# Nanobody variants against a hydrogenase maturation protease

Target, hydrogenase maturation protease from Pirellulaceae (possibly one domain of it): MNVNPSGQVVLGLGSLNGDDQFGWCVIDALLRSPIAVELHKIRHPIDILFWLDLASHVHVVDAAIGLPEHVCLWRLEGANPEHRNQIQMLPSHGTHDWGLSTTYRMAQSLGKPIERVTLWLGRAEAFQPQMAIGVDTQTALDVCLETLRKQLG

Starting nanobody, the first reference, numbered sequentially along its chain: QVQLVESGGGLVQAGGSLRLSCTASGYTSSIDFTAWYRQAPGKERELVAAISKDGSTYYADSVKGRFTISRDNTKNTVSLQMDSLKPEDTAVYYCNALRFNRALRRTEEFWGQGTQVTVSS

Here is the predicted structure of the unmutated complex.
């Protein structure tokens, strides 16, 4: 097994529900053609808090509804103050999970280094059980993989 | 294994108060977060309040100033004091505990069975 020395991690946040599979699909594809970072699938956004204690940078890949018009992949950086406001406004979409905005606010209150987080949000339409990933989300997947391989490979 | 038992639910008039308790048993020393969620009929479950192992708290905007989460480590109990209750607070309230498993590099999640809170006008 090749251990990635970069200290960075990519976390695919997702579930089995429709477009919410996006983050897990990104991780699966990266595992087939490895890049120089540690890769994990996660189900709960709170895992981000624990990875902020362990990694030099945390990339979170997730699906989101309500991206800006014509944006298929929205990159939000914790080091950018304008992006931080946008992260705080992200809607929750899990029925029993913390949302990304809630997790981000908790990270701030706990003094975690939120500047070390980058969100990679793929355009999603629906998170209904047993739905397949939609066309716009597939486009986001392709763009996300290309960008991640260029920036972290 | 962690087991969570909620208590304190019931029927109350608008403007009234209730105190929910969540008692944890089993292997509880490594719990990182305890939270209260609620689910109203026909709506998605939502996070209401959370408390971390170090005592930091979070509240949903809809309950800030009205609800207070607290922890008693000697009893392994997390409580939610709910004041100034509104009909919109009517829901089943669930206790949730989260523990980061460093060996598996993932969060373990434990849920109670829920307790009904009904706020009448």
């Amino acid at each position: 097994m090749n251990v990635n020395p970069s200290g960075q991690v990519v976390l695919g946040l997702g579930s089995l529900n429709g477009d919410d599979q996006f983050g897990w699909c990104v991780i699966d594809a990266l595992l087939r053609s490895p890049i120089a970072v540690e890769l994990h699938k996660i189900r709960h956004p709170i895992d981000i808090l624990f990875w902020l204690d362990l990694a030099s940078h945390v990339h979170v890949v997730d699906a989101a509804i309500g991206l800006p018009e014509h944006v298929c992949l929205w990159r939000l950086e914790g080091a950018n103050p304008e992006h931080r406001n946008q992260i705080q406004m992200l809607p929750s979409h899990g029925t029993h999970d913390w949302g990304l905005s809630t997790t981000y606010r908790m990270a701030q209150s706990l003094g975690k280094p939120i500047e070390r987080v980058t969100l990679w949000l793929g355009r999603a339409e629906a998170f209904q059980p047993q739905m397949a990933i939609g066309v716009d989300t597939q486009t986001a997947l392709d763009v996300c993989l290309e960008t991640l391989r260029k920036q972290l490979g | 294994q962690v087991q969570l038992v909620e208590s304190g639910g019931g029927l109350v008039q608008a403007g009234g108060s209730l105190r929910l308790s969540c008692t944890a048993s089993g292997y509880t020393s490594s719990i990182d977060f305890t939270a209260w969620y609620r689910q109203a009929p026909g709506k998605e479950r939502e996070l209401v309040a959370a408390i971390s192992k170090d005592g930091s708290t979070y509240y949903a905007d809809s309950v800030k100033g009205r609800f207070t989460i607290s922890r008693d480590n000697t009893k392994n109990t997390v409580s939610l004091q709910m004041d100034s209750l509104k009909p919109e607070d009517t829901a089943v309230y669930y206790c949730n505990a989260l523990r980061f498993n460093r060996a598996l590099r993932r969060t373990e999640e434990f849920w109670g069975q829920g307790t009904q809170v009904t706020v009448s006008s």

Every structure and every outcome on this page is computed by a model; none is a laboratory measurement.

## L98I + F100L + T107I

This triple mutant in CDR3 is predicted to bind far worse than the reference, which stays unchanged. In the reference, the binder's Leu98 sits against the target's Ile46, Phe100 against Phe50 and Leu54, and Thr107 hydrogen-bonds to Asp47. The model finds no reliable placement for the mutant. Isoleucine cannot make the side-chain hydrogen bond that threonine can, and leucine lacks phenylalanine's ring; either loss may contribute, but the three substitutions are not separated.

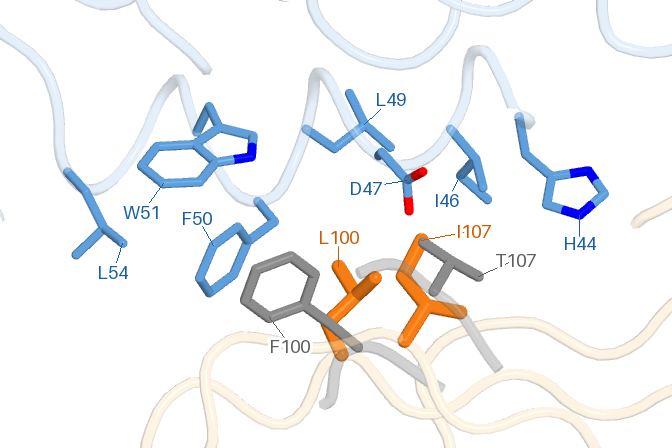
T107I and F100L near the target's Asp47, Phe50 and Leu54, with the old side chains in gray, the new ones in orange and the target's residues in blue. In every panel, a dashed line is a polar contact in that particular model; the text counts only contacts that most of the models share.

## S56D

Putting an acid at position 56 in CDR2 leaves the mutant predicted to bind about as well as the reference, and the substitution is not kept. Ser56 lies against the target's Leu110, and so does Asp56. Elsewhere, the binder's Phe33 loses its contact with Ile46 and Tyr37 loses Asp97. Leucine offers no charge to pair with, which may be why the acid brings no gain.

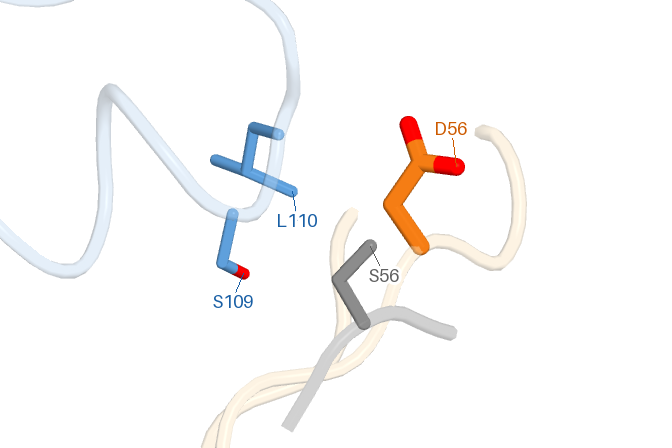
S56D beside the target's Ser109 and Leu110.

## D32I

This single substitution in CDR1 is predicted to make binding far worse, so the reference stands. Asp32 rests against the target's Phe50, and with isoleucine there the model no longer settles on a dependable pose. A greasy residue next to a phenylalanine might look like an improvement, so the contact alone does not explain the result. The lost negative charge may matter, though no partner for it appears in the interface.

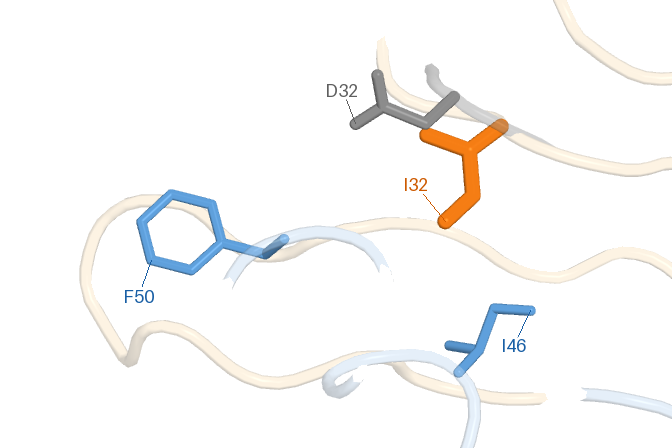
D32I beside the target's Ile46 and Phe50.

## D54Q

The mutant is predicted to bind about as well as the reference, which is retained. Asp54, in CDR2, only grazes the target's Leu110, and Gln54 makes no lasting contact at all. The framework residue Tyr37 also loses its contact with the target's Asp97. A side chain that contributes so little can probably be swapped at little cost.

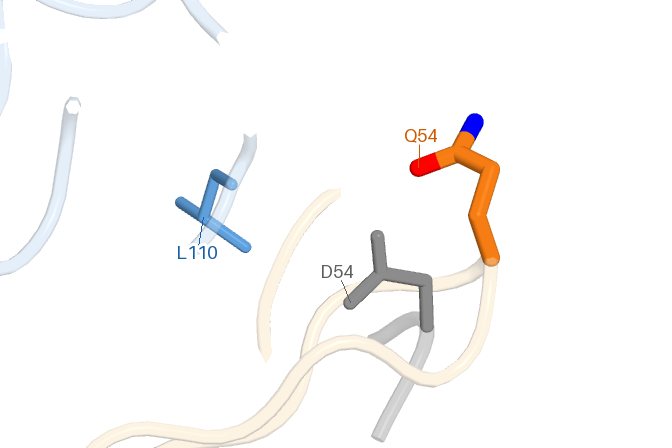
D54Q beside the target's Leu110.

## F33Y + S56E + F100V

Together these substitutions are predicted to bind far worse than the reference, and none is carried forward. The binder's Phe33, in CDR1, is surrounded by the target's Ile46, Leu49, Phe50, Met106 and Leu110. Ser56 touches Leu110, while Phe100 meets Phe50 and Leu54. No trustworthy pose emerges for the mutant. Tyrosine brings a polar hydroxyl into nonpolar surroundings and valine is much smaller than phenylalanine, so both are plausible causes, but neither is isolated.

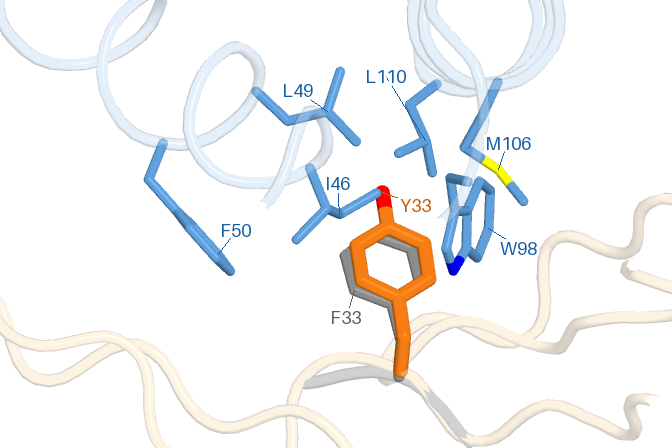
F33Y beside the target's Ile46, Leu49, Phe50, Met106 and Leu110, with the variant laid onto the earlier design's pose.

## S56N

With asparagine at position 56, the mutant is predicted to bind about as well as the reference, so serine stays. Asn56 keeps the contact with the target's Leu110 and adds a hydrogen bond from its side chain to that residue's backbone. An extra modelled bond need not mean a better prediction; its benefit may be offset by the cost of taking a polar group out of water.

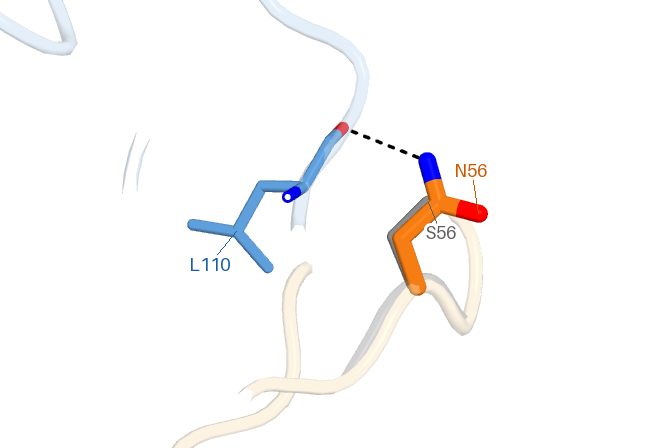
S56N beside the target's Leu110, with the old binder laid onto the new pose.

## S52G + Y58F + F100V

This mutant is predicted to bind worse than the reference, which is kept. Ser52 in CDR2 makes only a glancing contact with the target's Leu110. Tyr58, also in CDR2, lies against Thr102 and Met106, and Phe100 in CDR3 covers Phe50 and Leu54. The model gives no firm position for the replacements. Valine's smaller, non-aromatic side chain may cover those CDR3 contacts less well, but the trial cannot assign the loss to any one substitution.

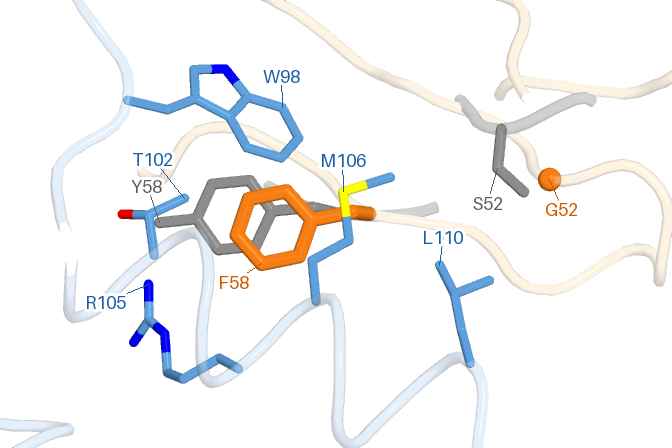
Y58F and S52G near the target's Thr102, Arg105, Met106 and Leu110.

## T107N

Asparagine at position 107 is predicted to make the mutant bind worse than the reference, so threonine remains. The contacts do not show why: Asn107 keeps the hydrogen bond to the target's Asp47 and also lies against it. Tyr37 loses Asp97, but the same loss accompanies S56D and D54Q, which leave the prediction unchanged. Keeping a hydrogen bond is evidently not enough here.

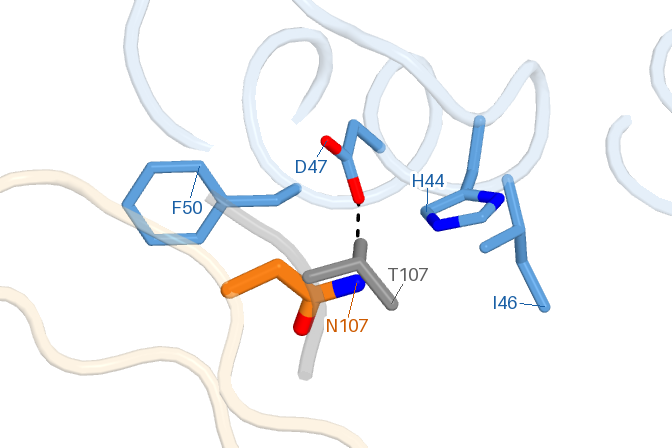
T107N near the target's His44, Ile46, Asp47 and Phe50.

## F100L + R105Y + T107I

The combination is predicted to bind far worse than the reference, and the reference does not change. The binder's Arg105, in CDR3, forms a salt bridge with the target's Glu38 and contacts His40 and Trp51. Tyrosine cannot replace that positive charge, a likely cost. F100L and T107I also alter the contacts with Phe50, Leu54 and Asp47, so the blame remains shared, and the model offers no reliable pose to help divide it.

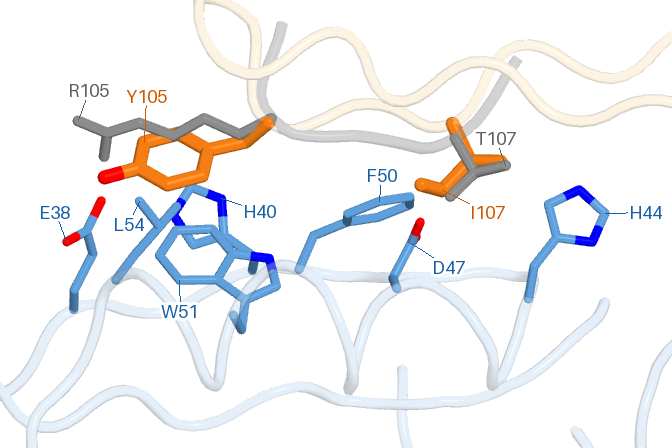
R105Y and T107I near the target's Glu38, His40, Asp47 and Trp51, with the variant laid onto the earlier design's pose.

## F33E + T57W + R106I

This mutant is predicted to bind far worse than the reference, which stays in place. Phe33 has the broadest set of nonpolar neighbors in the interface, whereas Thr57 in CDR2 and Arg106 in CDR3 have no steady contact with the target. Burying glutamate's charge among Ile46, Leu49, Phe50, Met106 and Leu110 is the most obvious problem. Still, the bulky tryptophan and the lost arginine came along with it, and no dependable pose is available.

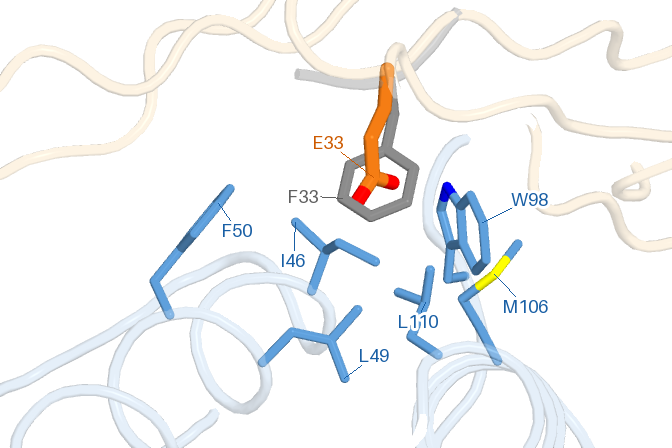
F33E beside the target's Ile46, Leu49, Phe50, Met106 and Leu110, with the variant laid onto the earlier design's pose.

## R102K + R105S + T107D

These three CDR3 substitutions are predicted to bind far worse together than the reference, and all are dropped. The binder's Arg102 only brushes the target's Asp53 and Leu54, and lysine preserves its charge. R105S removes the partner of Glu38, while T107D places an acid near Asp47, where like charges should repel. Both changes look unfavorable, but they are not tested apart, and the mutant's pose is unresolved.

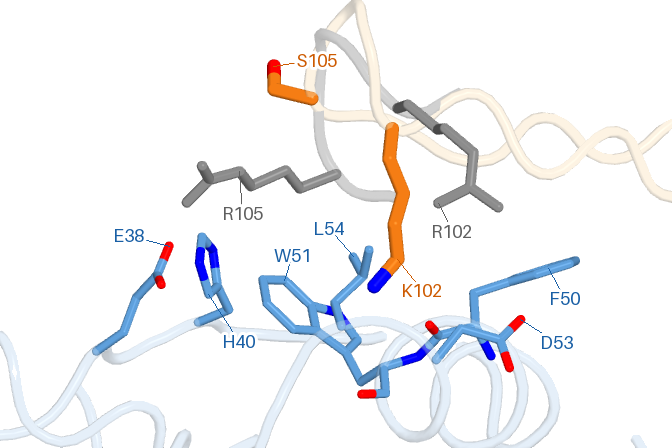
R102K and R105S near the target's Glu38, His40, Trp51, Asp53 and Leu54, with the variant laid onto the earlier design's pose.

## F33L

This single substitution is predicted to bind far better than the reference, and the F33L mutant becomes the new reference. Leu33 touches the target's Ile46, Leu49, Met106 and Leu110 only lightly, without the fuller contacts of Phe33, and Tyr37 loses Asp97. The contact list therefore does not account for the gain. Leucine does stay nonpolar, as the surroundings seem to require, and its smaller size may fit more easily.

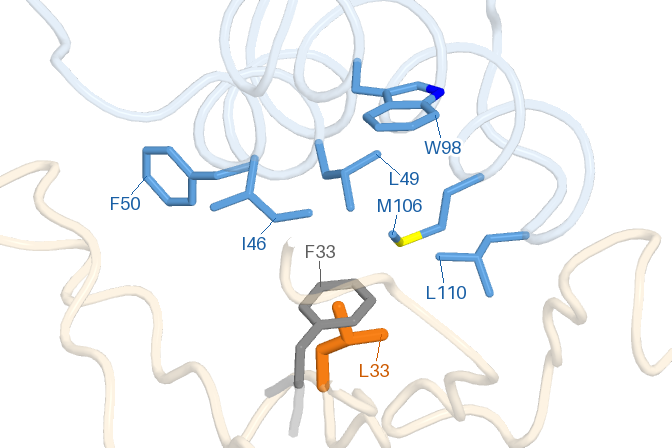
F33L beside the target's Ile46, Leu49, Phe50, Met106 and Leu110.

## L98Y + R102D + T107V

Added to F33L, these CDR3 substitutions are predicted to bind better than the reference, and all three are carried forward. Tyr98 contacts the target's Phe50 as well as Ile46. Val107 gives up the hydrogen bond to Asp47 but lies against both Asp47 and Phe50. Asp102 loses the faint touch on Phe50 that Arg102 had, while Leu33 now reaches Phe50. More nonpolar and aromatic cover over Phe50 is a reasonable explanation, though the share of each substitution is unknown.

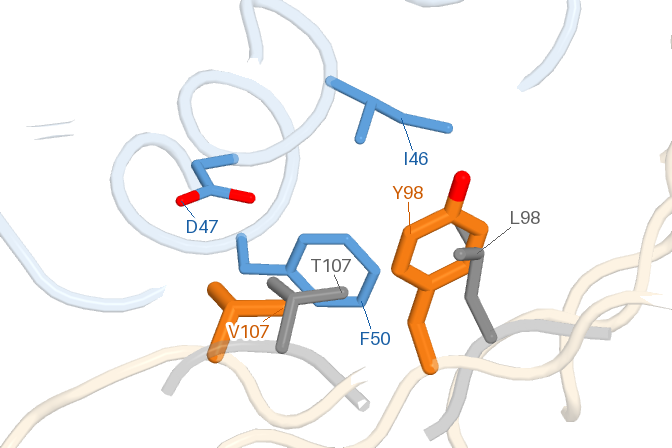
T107V and L98Y near the target's Ile46, Asp47 and Phe50.

## S52Y + Y58N + Y98W

The mutant is predicted to bind far worse than the reference, which keeps its tyrosines at 58 and 98. In this reference, the binder's Tyr58 lies against the target's Arg105, Met106 and Ser109, Tyr98 covers Ile46 and Phe50, and Ser52 barely reaches Leu110. Asparagine is smaller than tyrosine and has no ring, so it may lose cover over the helix. S52Y and Y98W both add bulk, however, and without a reliable pose the causes cannot be separated.

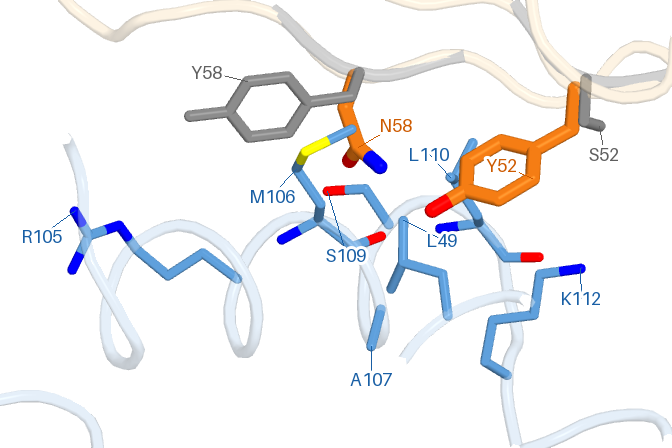
Y58N and S52Y near the target's Arg105, Met106, Ser109 and Leu110, with the variant laid onto the earlier design's pose.

## Y58F

Tested alone, this substitution is predicted to bind about as well as the reference, so tyrosine is retained. Phe58 keeps all three contacts, with the target's Arg105, Met106 and Ser109. The two side chains differ only by a hydroxyl, which suggests that the aromatic ring does most of the work here.

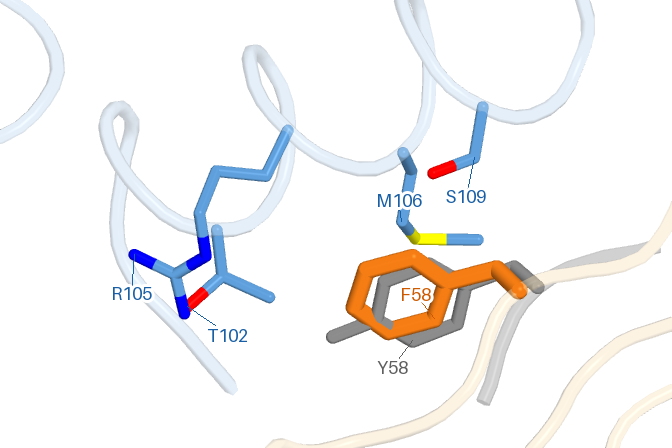
Y58F near the target's Thr102, Arg105, Met106 and Ser109.

## S56Y + Y58F + Y98F

This trio is predicted to bind far worse than the reference, and nothing is carried forward. Yet the substituted residues keep their contacts: Tyr56 with the target's Leu110, Phe58 with Arg105, Met106 and Ser109, and Phe98 with Ile46 and Phe50. Only Leu33 loses Phe50, which hardly explains so large a drop. As Y58F alone is neutral, suspicion shifts to the bulkier Tyr56, the hydroxyl missing from Phe98, or the combination.

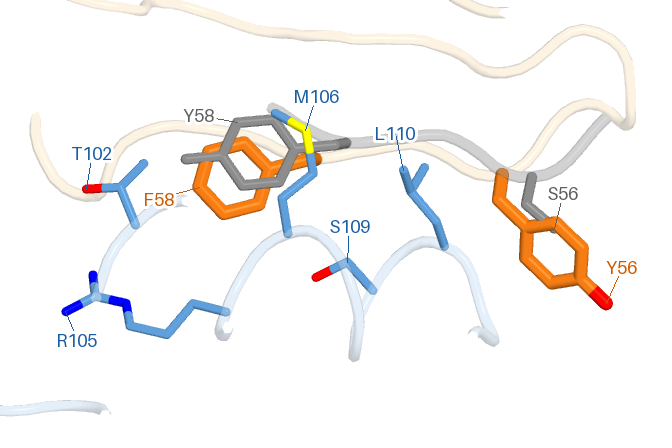
Y58F and S56Y near the target's Arg105, Met106, Ser109 and Leu110.

## S56N + T57E + V107I

The mutant is predicted to bind about as well as the reference, which remains the same. Asn56 again hydrogen-bonds through its side chain to the backbone of the target's Leu110, Glu57 skims Ser109 and Leu110 as Thr57 did, and Ile107 still lies against Asp47 and Phe50. Leu33 gains Leu110. Valine and isoleucine are both nonpolar and similar in shape, which may be why they are interchangeable in this setting.

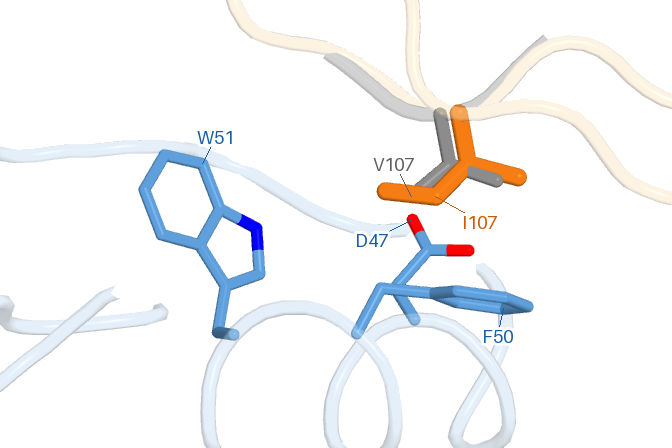
V107I near the target's Asp47, Phe50 and Trp51.

## S56G

Removing the side chain at position 56 leaves the mutant predicted to bind about as well as the reference, so the serine stays. Gly56 makes only a slight contact with the target's Leu110, while Leu33 gains one with the same residue. Serine's small side chain probably contributes little.

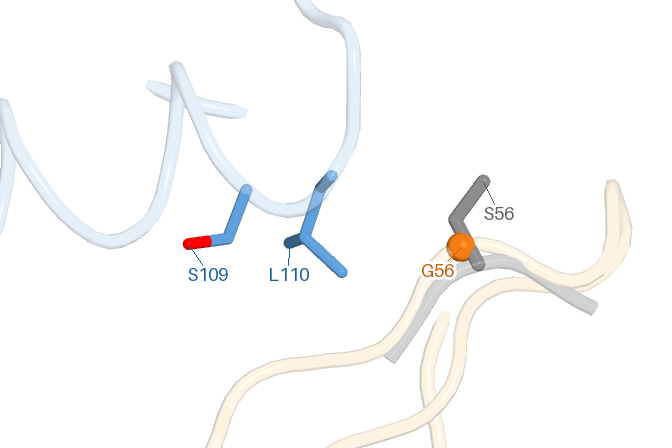
S56G beside the target's Ser109 and Leu110.

## The final design

The overall best design carries F33L + L98Y + R102D + T107V and is predicted to bind far better than the starting nanobody. Its modelled interface earns only moderate confidence.

Final nanobody: QVQLVESGGGLVQAGGSLRLSCTASGYTSSIDLTAWYRQAPGKERELVAAISKDGSTYYADSVKGRFTISRDNTKNTVSLQMDSLKPEDTAVYYCNAYRFNDALRRVEEFWGQGTQVTVSS

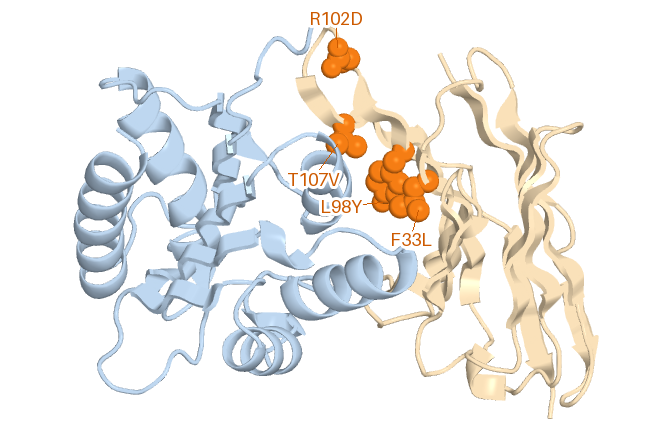
The whole final complex, with the target in pale blue, the binder in pale orange and the side chains that differ from the start shown as orange spheres.

## What this target wants from a binder

The predictions favor a nonpolar center facing the target's helices, around Ile46, Phe50 and Met106. Position 33 carries much of the effect: leucine is favored over phenylalanine, while tyrosine and glutamate appear only in failing combinations. Around it, the best design places Tyr98 on Ile46 and Phe50, and Val107 on Asp47 and Phe50. Isoleucine at 107 is tolerated in that setting, although it also appears in two failed combinations with F100L. Asparagine there is disfavored, and aspartate is doubtful.

At position 58 an aromatic ring is the safe choice, with or without its hydroxyl. Phe100 is best left alone, since every combination that replaces it with leucine or valine does worse, though it is never tested by itself. The same caution covers the binder's Arg105, whose positive charge pairs with the target's Glu38. Asp32 has firmer support, because changing it to isoleucine is harmful on its own.

Position 56 is permissive for small side chains: serine, glycine, asparagine and aspartate are predicted to perform alike, while glutamate and tyrosine occur only in losing mixtures. Position 54 also tolerates change. The predictions therefore favor protecting the nonpolar center and the Glu38 salt bridge, and avoiding charge at position 33. They also warn against judging a substitution by its contact count, since F33L gains with lighter contacts and S56N adds a hydrogen bond without benefit.